The target was a bacterial protein containing an Ada DNA repair metal-binding domain. Its binding site combined a helical surface rich in basic residues and histidines with neighboring strands and loops that offered hydrophobic patches.

Target sequence: MTPAPADSARVPEQRPHTLIGADGVPYRSAAPGRLGGHRGMRLYGRLDCPSALRAIARGHYVKHRVFFTDEATAIAAGYRPCAVCLPGKYALWKADRENTTTP

Starting binder, a helical miniprotein of 88 residues: SSMYRDMLLLLVYQIMYAVAKVEKGNEELREVVRDMVEEMVELARRFYRDYPGSPLAREINERVGKFPGMNIKELKRGLEELERVILN

Predicted complex (target, then binder):
């Protein structure tokens, strides 16, 4: 019987979460994201958004799900607010787009 | 499933939520419903353009193309039917 090697303790993975940075590039984080998003729709919202949770429950969202540390990061990465769970933010975003010279 | 199918399903749930709010008297959300229906029409057209041989893409595009002319009750029913089409 071979004696077990002395454990060289590997530090457990300290950054288990993948978030999207302001440049749109994924990075590893110790903290989970505070906001969720759909990479195909390019929208961000609350983690508990009812429309997102319903789509997740059907199994048709999880593979597109991304996470952000905060709203500023999501916006910098090119995501728009969800009209369902962030309706005030959506209204401001929509109004801003309508006032640009390039619609 | 394709990304298009999954994006369309998310829009179904978002529009259903807004429609339910309009039914409860939140008339300000009618503009949100209209805007999201326009988003869905464009997405359905893009899905069919990118996958013209898909019977699913064709059916979704045909159904969604009728949504802008619907009143709230008709739209609610159309969304329920579309959900079933996407999930089956």
């Amino acid at each position: 019987m071979t004696p077990a090697p002395a454990d060289s303790a590997r530090v457990p993975e300290q950054r288990p979460h993948t978030l999207i940075g302001a440049d749109g590039v994924p990075y590893r984080s110790a903290a989970p994201g505070r906001l969720g998003g759909h990479r195909g729709m390019r929208l961000y919202g609350r983690l508990d958004c009812p429309s997102a949770l319903r789509a997740i429950a059907r199994g048709h969202y999880v593979k597109h799900r991304v996470f952000f540390t905060d709203e500023a990061t999501a916006i910098a990465a090119g995501y728009r607010p969800c009209a369902v769970c962030l309706p005030g933010k959506y209204a401001l975003w929509k109004a801003d787009r309508e006032n640009t010279t390039t619609p | 499933s394709s990304m298009y199918r999954d994006m369309l399903l998310l829009l179904v749930y978002q529009i259903m939520y807004a429609v339910a709010k309009v039914e409860k008297g939140n008339e300000e959300l009618r503009e949100v419903v209209r805007d999201m229906v326009e988003e869905m029409v464009e997405l359905a057209r893009r899905f069919y353009r990118d996958y013209p041989g898909s019977p699913l893409a064709r059916e979704i595009n045909e159904r969604v193309g009728k949504f802008p002319g619907m009143n709230i009750k008709e739209l609610k029913r159309g969304l329920e039917e579309l959900e079933r089409v996407i999930l089956n």

All structures and effects on binding described here came from computational prediction, not from laboratory measurement.

Helix 1 of the binder formed most of the starting interface, running from target G40, H60 and H64, past M41 and S51, to P50 and V84. Helix 2 met target R80, A83 and K94, while helix 4 reached target R58 and H60. Each variant was made from, and compared with, the best design so far, called the parent sequence.

## Variant 1: E39Q

Binder E39, on helix 2, formed a salt bridge with target R80. In the E39Q variant, the binder's predicted hold on the target was far weaker. The binder adopted a different pose, with Q39 hydrogen-bonded to the backbone of target I56 and A57. Glutamine has the size of glutamate without its charge, so the salt bridge probably helped to position this parent sequence.

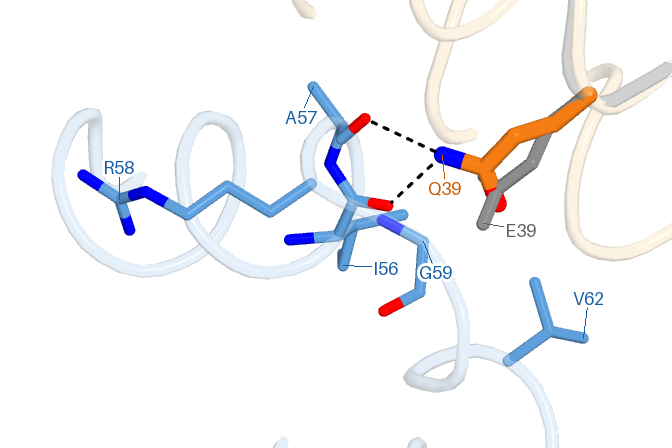
E39Q near target I56, A57 and R58, with the old binder laid onto the new pose; the old side chain is gray, the new one orange and target residues blue. These views use one predicted model apiece and draw its polar contacts as dashes; a bond that most other predictions lack is treated as absent in the text.

## Variant 2: L9F+L87I

Binder L9, on helix 1, and L87, on helix 4, both rested against target H60. For L9F+L87I, the computed result was a large loss of binding relative to the parent sequence. The pose shifted, bringing F9 against target P16 and H17 and I87 against target E13 and P16. Binder D6 lost its salt bridge to target K63, and binder Y13 its hydrogen bond to target R58. The aromatic ring may have been too bulky beside H60, although neither change was tested alone.

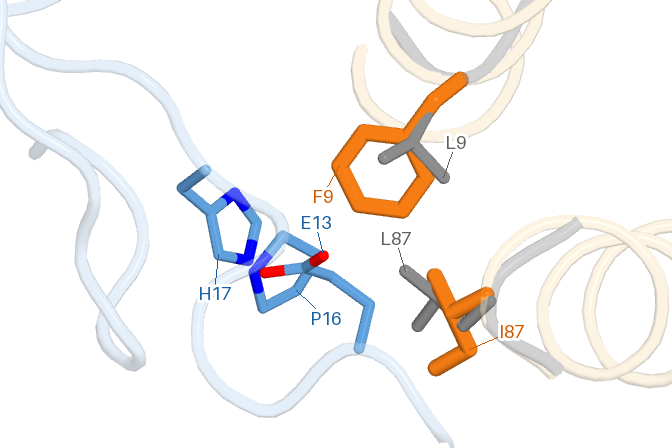
L9F+L87I near target E13, P16 and H17, with the old binder laid onto the new pose.

## Variant 3: L11M+E39V

Binder L11, on helix 1, touched target M41, while E39 paired with target R80. Once L11M+E39V was in the sequence, predicted affinity was much lower. The binder could not be placed reliably, so no new contacts could be assigned. Loss of the salt bridge was again a plausible cause, but L11M may have contributed.

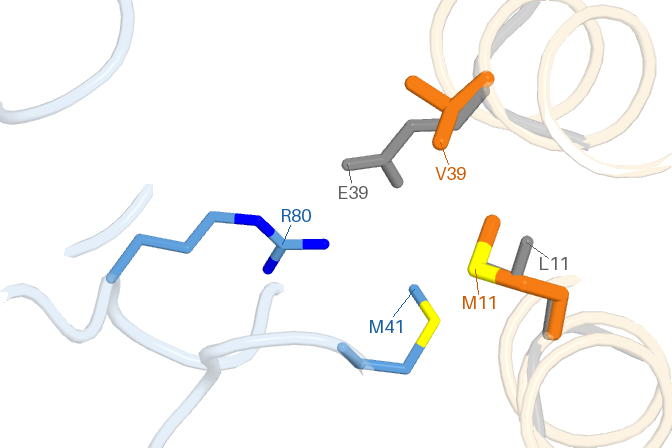
L11M+E39V laid onto the earlier design's pose, beside target M41 and R80.

## Variant 4: L87G

Binder L87 lay against target H60, and L87G removed its side chain. The modelled hold on the target was essentially unchanged. G87 made no consistent contact, which suggested that this leucine near the chain end added little. The change was not carried forward.

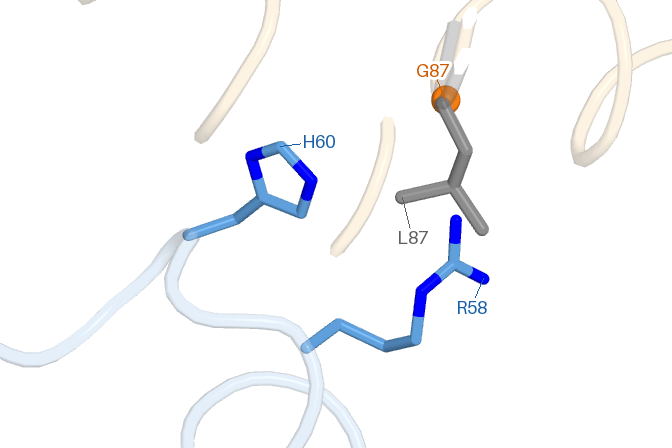
L87G beside target R58 and H60.

## Variant 5: D6L+L87D

Binder D6, on helix 1, hydrogen-bonded to target H60 and H64 and paired with K63; binder L87 also touched H60. Binding computed for D6L+L87D showed a loss relative to the parent sequence. L6 still lay against both histidines but made no polar bonds. D87 formed a salt bridge with target R58 and a hydrogen bond to H60, and helix 2 gained contacts with target Y90 and K94. These additions may have been outweighed by placing a nonpolar side chain in polar surroundings at position 6.

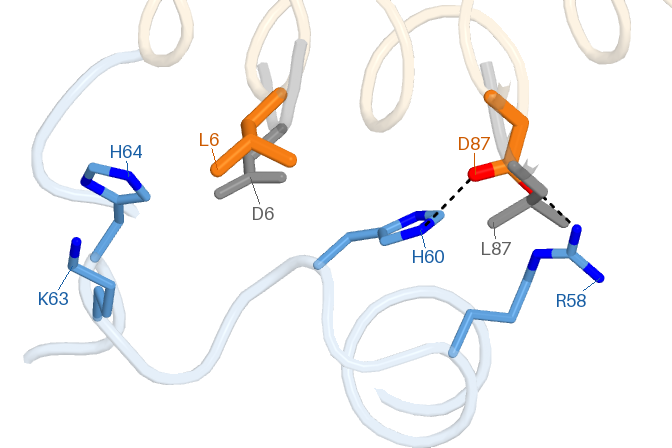
D6L+L87D with target R58, H60, K63 and H64.

## Variant 6: M3H

Binder M3, near the start of helix 1, contacted target G40 and H64. With M3H in the sequence, expected affinity stayed about the same, and the parent sequence was retained. H3 touched H64 but not G40, so the latter contact appeared dispensable.

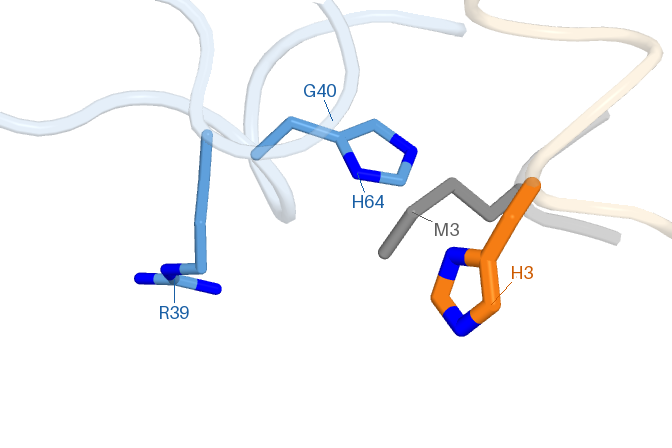
M3H beside target R39, G40 and H64.

## Variant 7: M3Q

M3Q replaced the same methionine, next to target G40 and H64, with a polar side chain of similar length. The binder's predicted hold was about as strong as before. Q3 kept only the H64 contact, implying that this position did not need a hydrophobic residue. M3 remained in the parent sequence.

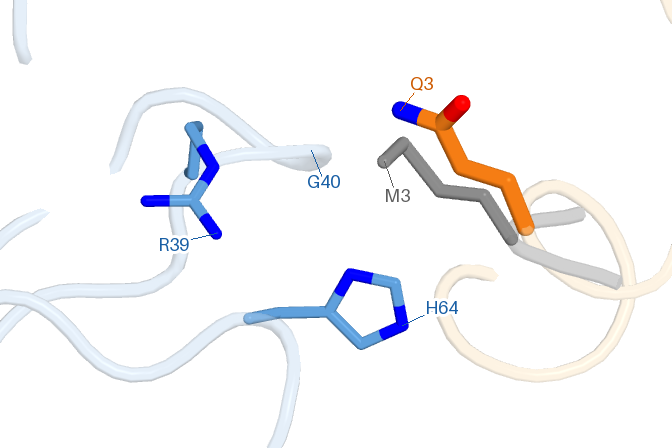
M3Q beside target R39, G40 and H64.

## Variant 8: M3T+L9W

Binder M3 sat against target G40 and H64, and binder L9 against target H60. Modelled binding for M3T+L9W fell far below that of the parent sequence. In a different pose, T3 had no stable partner and W9 met target P16 and H17. F9 had reached the same pair, suggesting that large rings at position 9 disfavored the original pose, though each came with a second change.

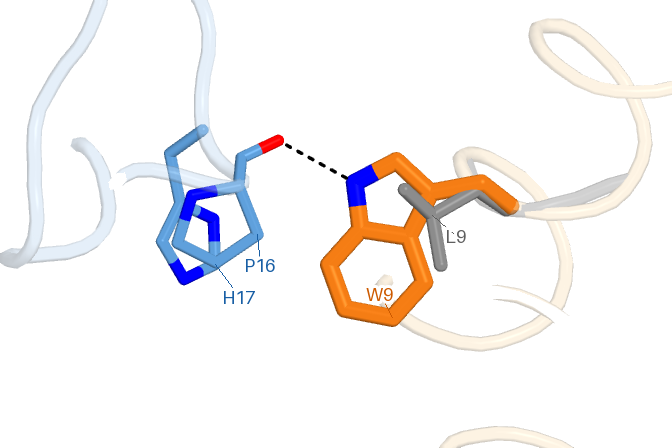
L9W near target P16 and H17, with the old binder laid onto the new pose.

## Variant 9: M7I

Binder M7, on helix 1, lay across the target loop at G40 and M41. Once M7I was introduced, predicted affinity was lower. I7 touched the same residues; elsewhere, binder L10 gained contact with target M41 and binder D35 lost contact with target K94. Branched isoleucine may have suited this parent sequence less well than flexible methionine, but the contacts gave no clear explanation.

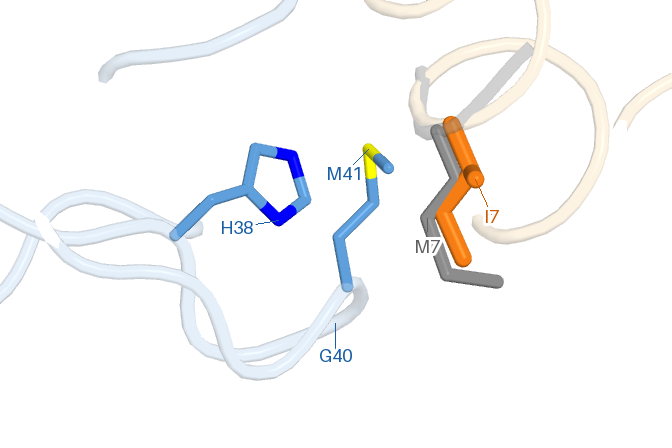
M7I with target H38, G40 and M41.

## Variant 10: A18L+M36L

Binder A18, on helix 1, had no consistent target contact, while M36, on helix 2, rested on target A83. In the A18L+M36L variant, the computed hold on the target was far stronger. L18 only grazed target A83 and V84, L36 stayed on A83, and binder V32 gained contact with target Y90.

These modest differences did not fully explain so large a gain. Leucine favors helices, and the pair may have improved the packing of helices 1 and 2 over this hydrophobic loop. Neither change could be credited separately, and both entered the parent sequence.

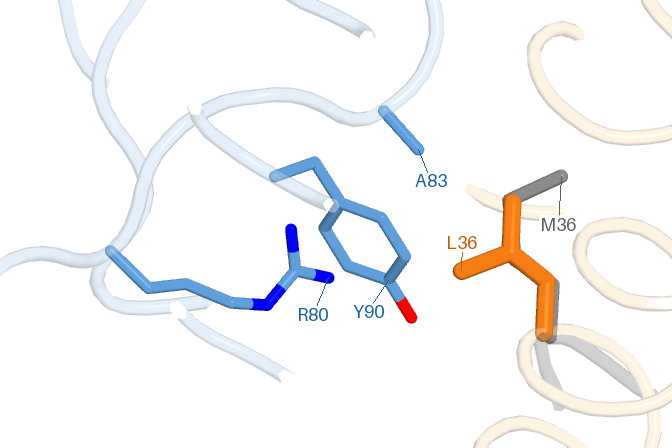
M36L with target R80, A83 and Y90.

## Variant 11: D6S

In the new parent sequence, binder D6 touched and hydrogen-bonded to target H60 and H64. For D6S, the predicted result was a gain in binding. S6 hydrogen-bonded to target H38 and the backbone of H60 while staying against H64. Binder S2 also gained a hydrogen bond to H64, and binder M7 reached H38. The small hydroxyl side chain probably let helix 1 settle more snugly while satisfying nearby polar groups. D6S was carried forward.

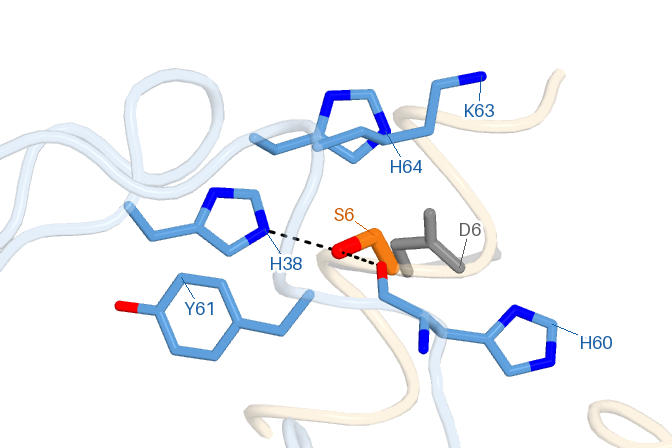
D6S among target H38, H60, Y61, K63 and H64.

## Variant 12: E28V+E39D

On binder helix 2, E28 had no regular target partner and E39 formed the salt bridge with target R80. With E28V+E39D in place, computed affinity was about the same. V28 likewise made no lasting contact, and the shorter D39 scarcely reached R80. Either the retained charge sufficed or this parent sequence depended less on a close salt bridge. Neither change was kept.

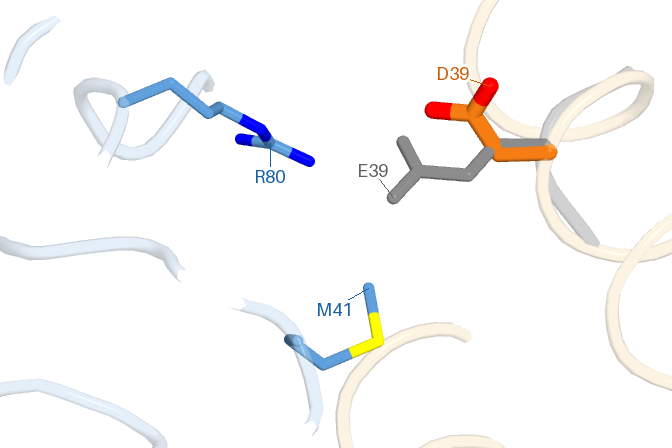
E39D with target M41 and R80.

## Variant 13: S2Y

Binder S2, at the tip of helix 1, hydrogen-bonded to target H64. In the S2Y variant, the expected hold on the target was effectively unaltered. Y2 merely brushed H64, so the hydrogen bond probably contributed little, as is common at the edge of an interface. The parent sequence kept S2.

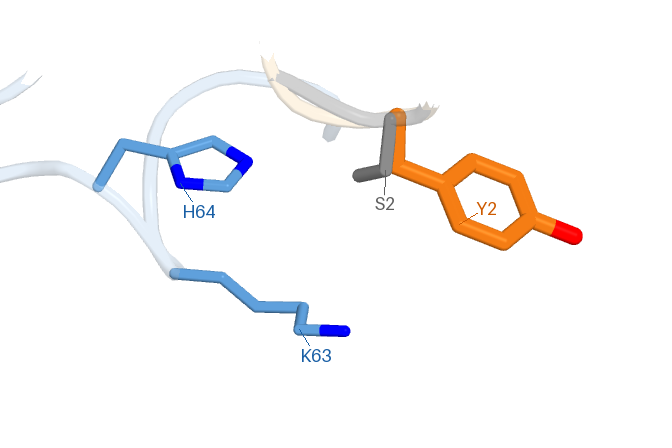
S2Y beside target K63 and H64.

## Variant 14: E39Y

E39Y exchanged the binder glutamate facing target R80 for a large, neutral aromatic residue. The prediction was a large loss of binding relative to the parent sequence. The binder took up another pose, with Y39 against target A57, G59 and V62. Tyrosine apparently removed the attraction to R80 without supplying a replacement interaction there.

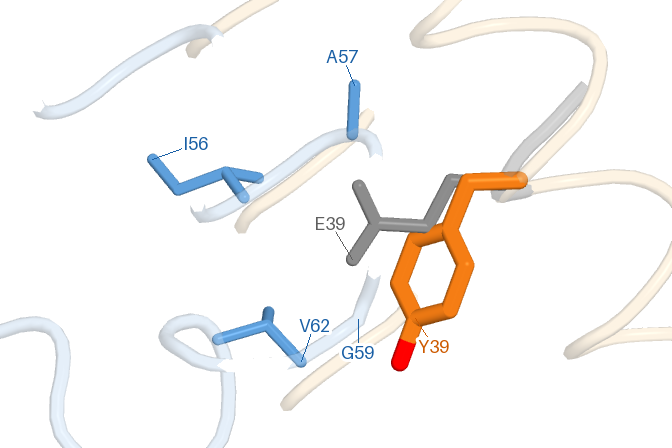
E39Y near target I56, A57, G59 and V62, with the old binder laid onto the new pose.

## Variant 15: M7I

Binder M7 now touched target H38 as well as G40 and M41. Once M7I was placed in this parent sequence, modelled affinity was roughly unchanged. I7 preserved those contacts, binder L10 traded target L43 for M41, and binder Y13 gained a backbone hydrogen bond with target S51. The same change had been unfavorable in variant 9, so its cost seemed to depend on the surrounding sequence. M7 was retained.

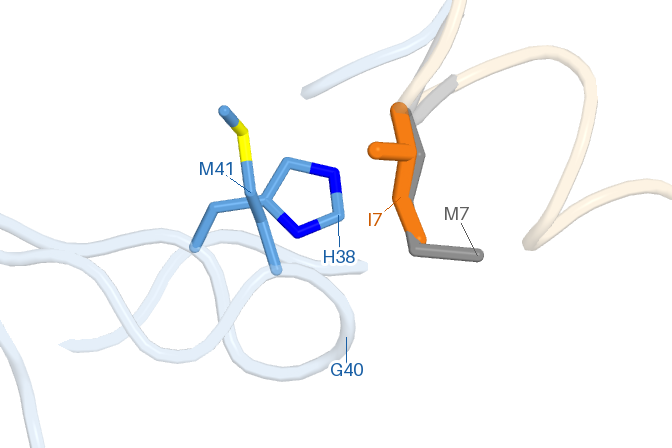
M7I with target H38, G40 and M41.

## Variant 16: S6L

Binder S6 hydrogen-bonded to target H38 and the H60 backbone and lay against H64. In the S6L variant, the binder's predicted hold was much weaker. L6 touched only H60, and both hydrogen bonds disappeared, along with the contacts of binder S2 with H64, M7 with H38 and L10 with target L43. New contacts at target V84 and Y90 did not compensate. Tested alone here, leucine supported the inference that position 6 suited a small polar side chain.

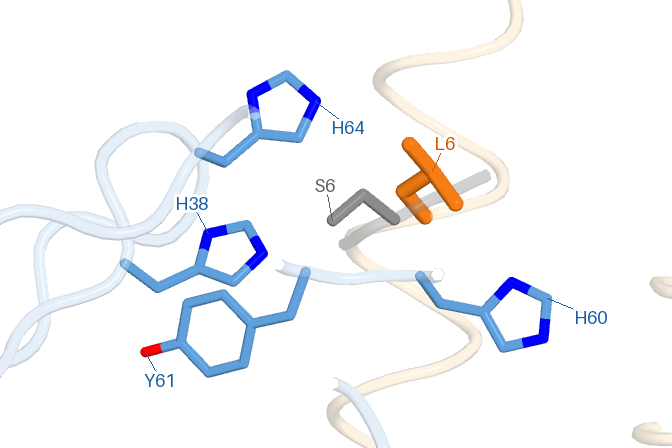
S6L among target H38, H60, Y61 and H64.

## Variant 17: L11Q+E39F

Binder L11 contacted target M41, and binder E39 paired with target R80. For L11Q+E39F, computed binding was about level with the parent sequence. Q11 remained against M41, while F39 lay against target R80, W93 and R97. Binder E31 gained a salt bridge with target K94, and binder D35 a hydrogen bond to target Y90.

Aromatic rings can stack on arginine and tryptophan, so this packing may have replaced the R80 salt bridge. Why tyrosine behaved so differently was unclear, and L11Q may have played a part. The pair was not adopted.

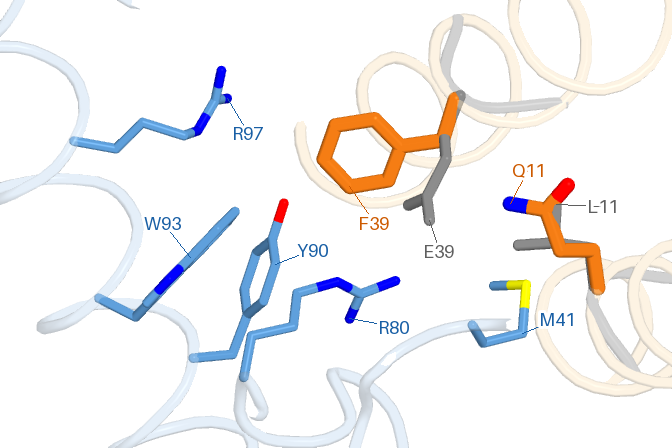
L11Q+E39F with target M41, R80, Y90, W93 and R97.

## Variant 18: S2N

S2N replaced the binder serine that hydrogen-bonded to target H64. With asparagine in the sequence, predicted affinity was about the same. N2 made only glancing contact with target K63 and H64, again suggesting that the hydrogen bond was optional. The parent sequence stood.

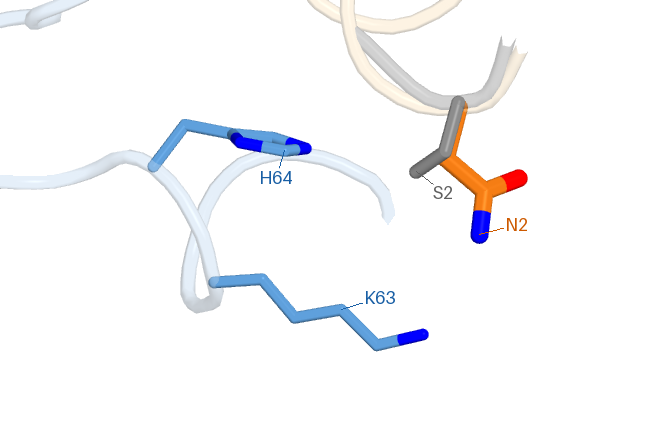
S2N beside target K63 and H64.

## The final design and the target's preferences

The best design overall carried D6S+A18L+M36L. It was predicted to bind far better than the starting binder, and its interface was modelled with confidence.

Final sequence: SSMYRSMLLLLVYQIMYLVAKVEKGNEELREVVRDLVEEMVELARRFYRDYPGSPLAREINERVGKFPGMNIKELKRGLEELERVILN

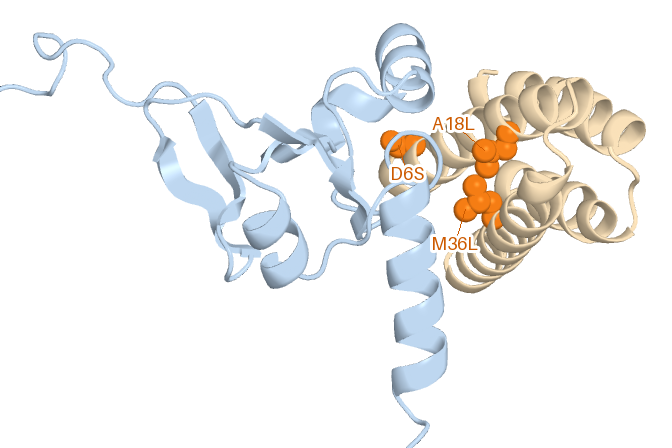
The final complex, with the target pale blue, the binder pale orange and the side chains that differ from the start as orange spheres.

Binder helix 1 carried most of the modelled interface. M7 covered target H38, G40 and M41; L10 met H38, L43, S51 and Y61; Y13 lay along S51, R54, A55 and R58; and Q14 and Y17 reached V84. Binder positions 10, 13, 14 and 17 were never varied, so their importance was inferred from contacts alone.

The predictions favored a small hydrogen-bonding residue at binder position 6, among the target histidines, and leucines together at positions 18 and 36, near target A83 and V84. Methionine was the safer choice at position 7. At position 39 they favored a side chain that stayed with target R80: glutamate served throughout, while aspartate and phenylalanine were tolerated alongside second changes in the improved parent sequence. Positions 2, 3 and 87 accepted every single change tried.

The predictions disfavored leucine at position 6 and glutamine or tyrosine at position 39. On the less certain evidence of paired changes, they also argued against valine at position 39 and large aromatic residues in place of leucine at position 9.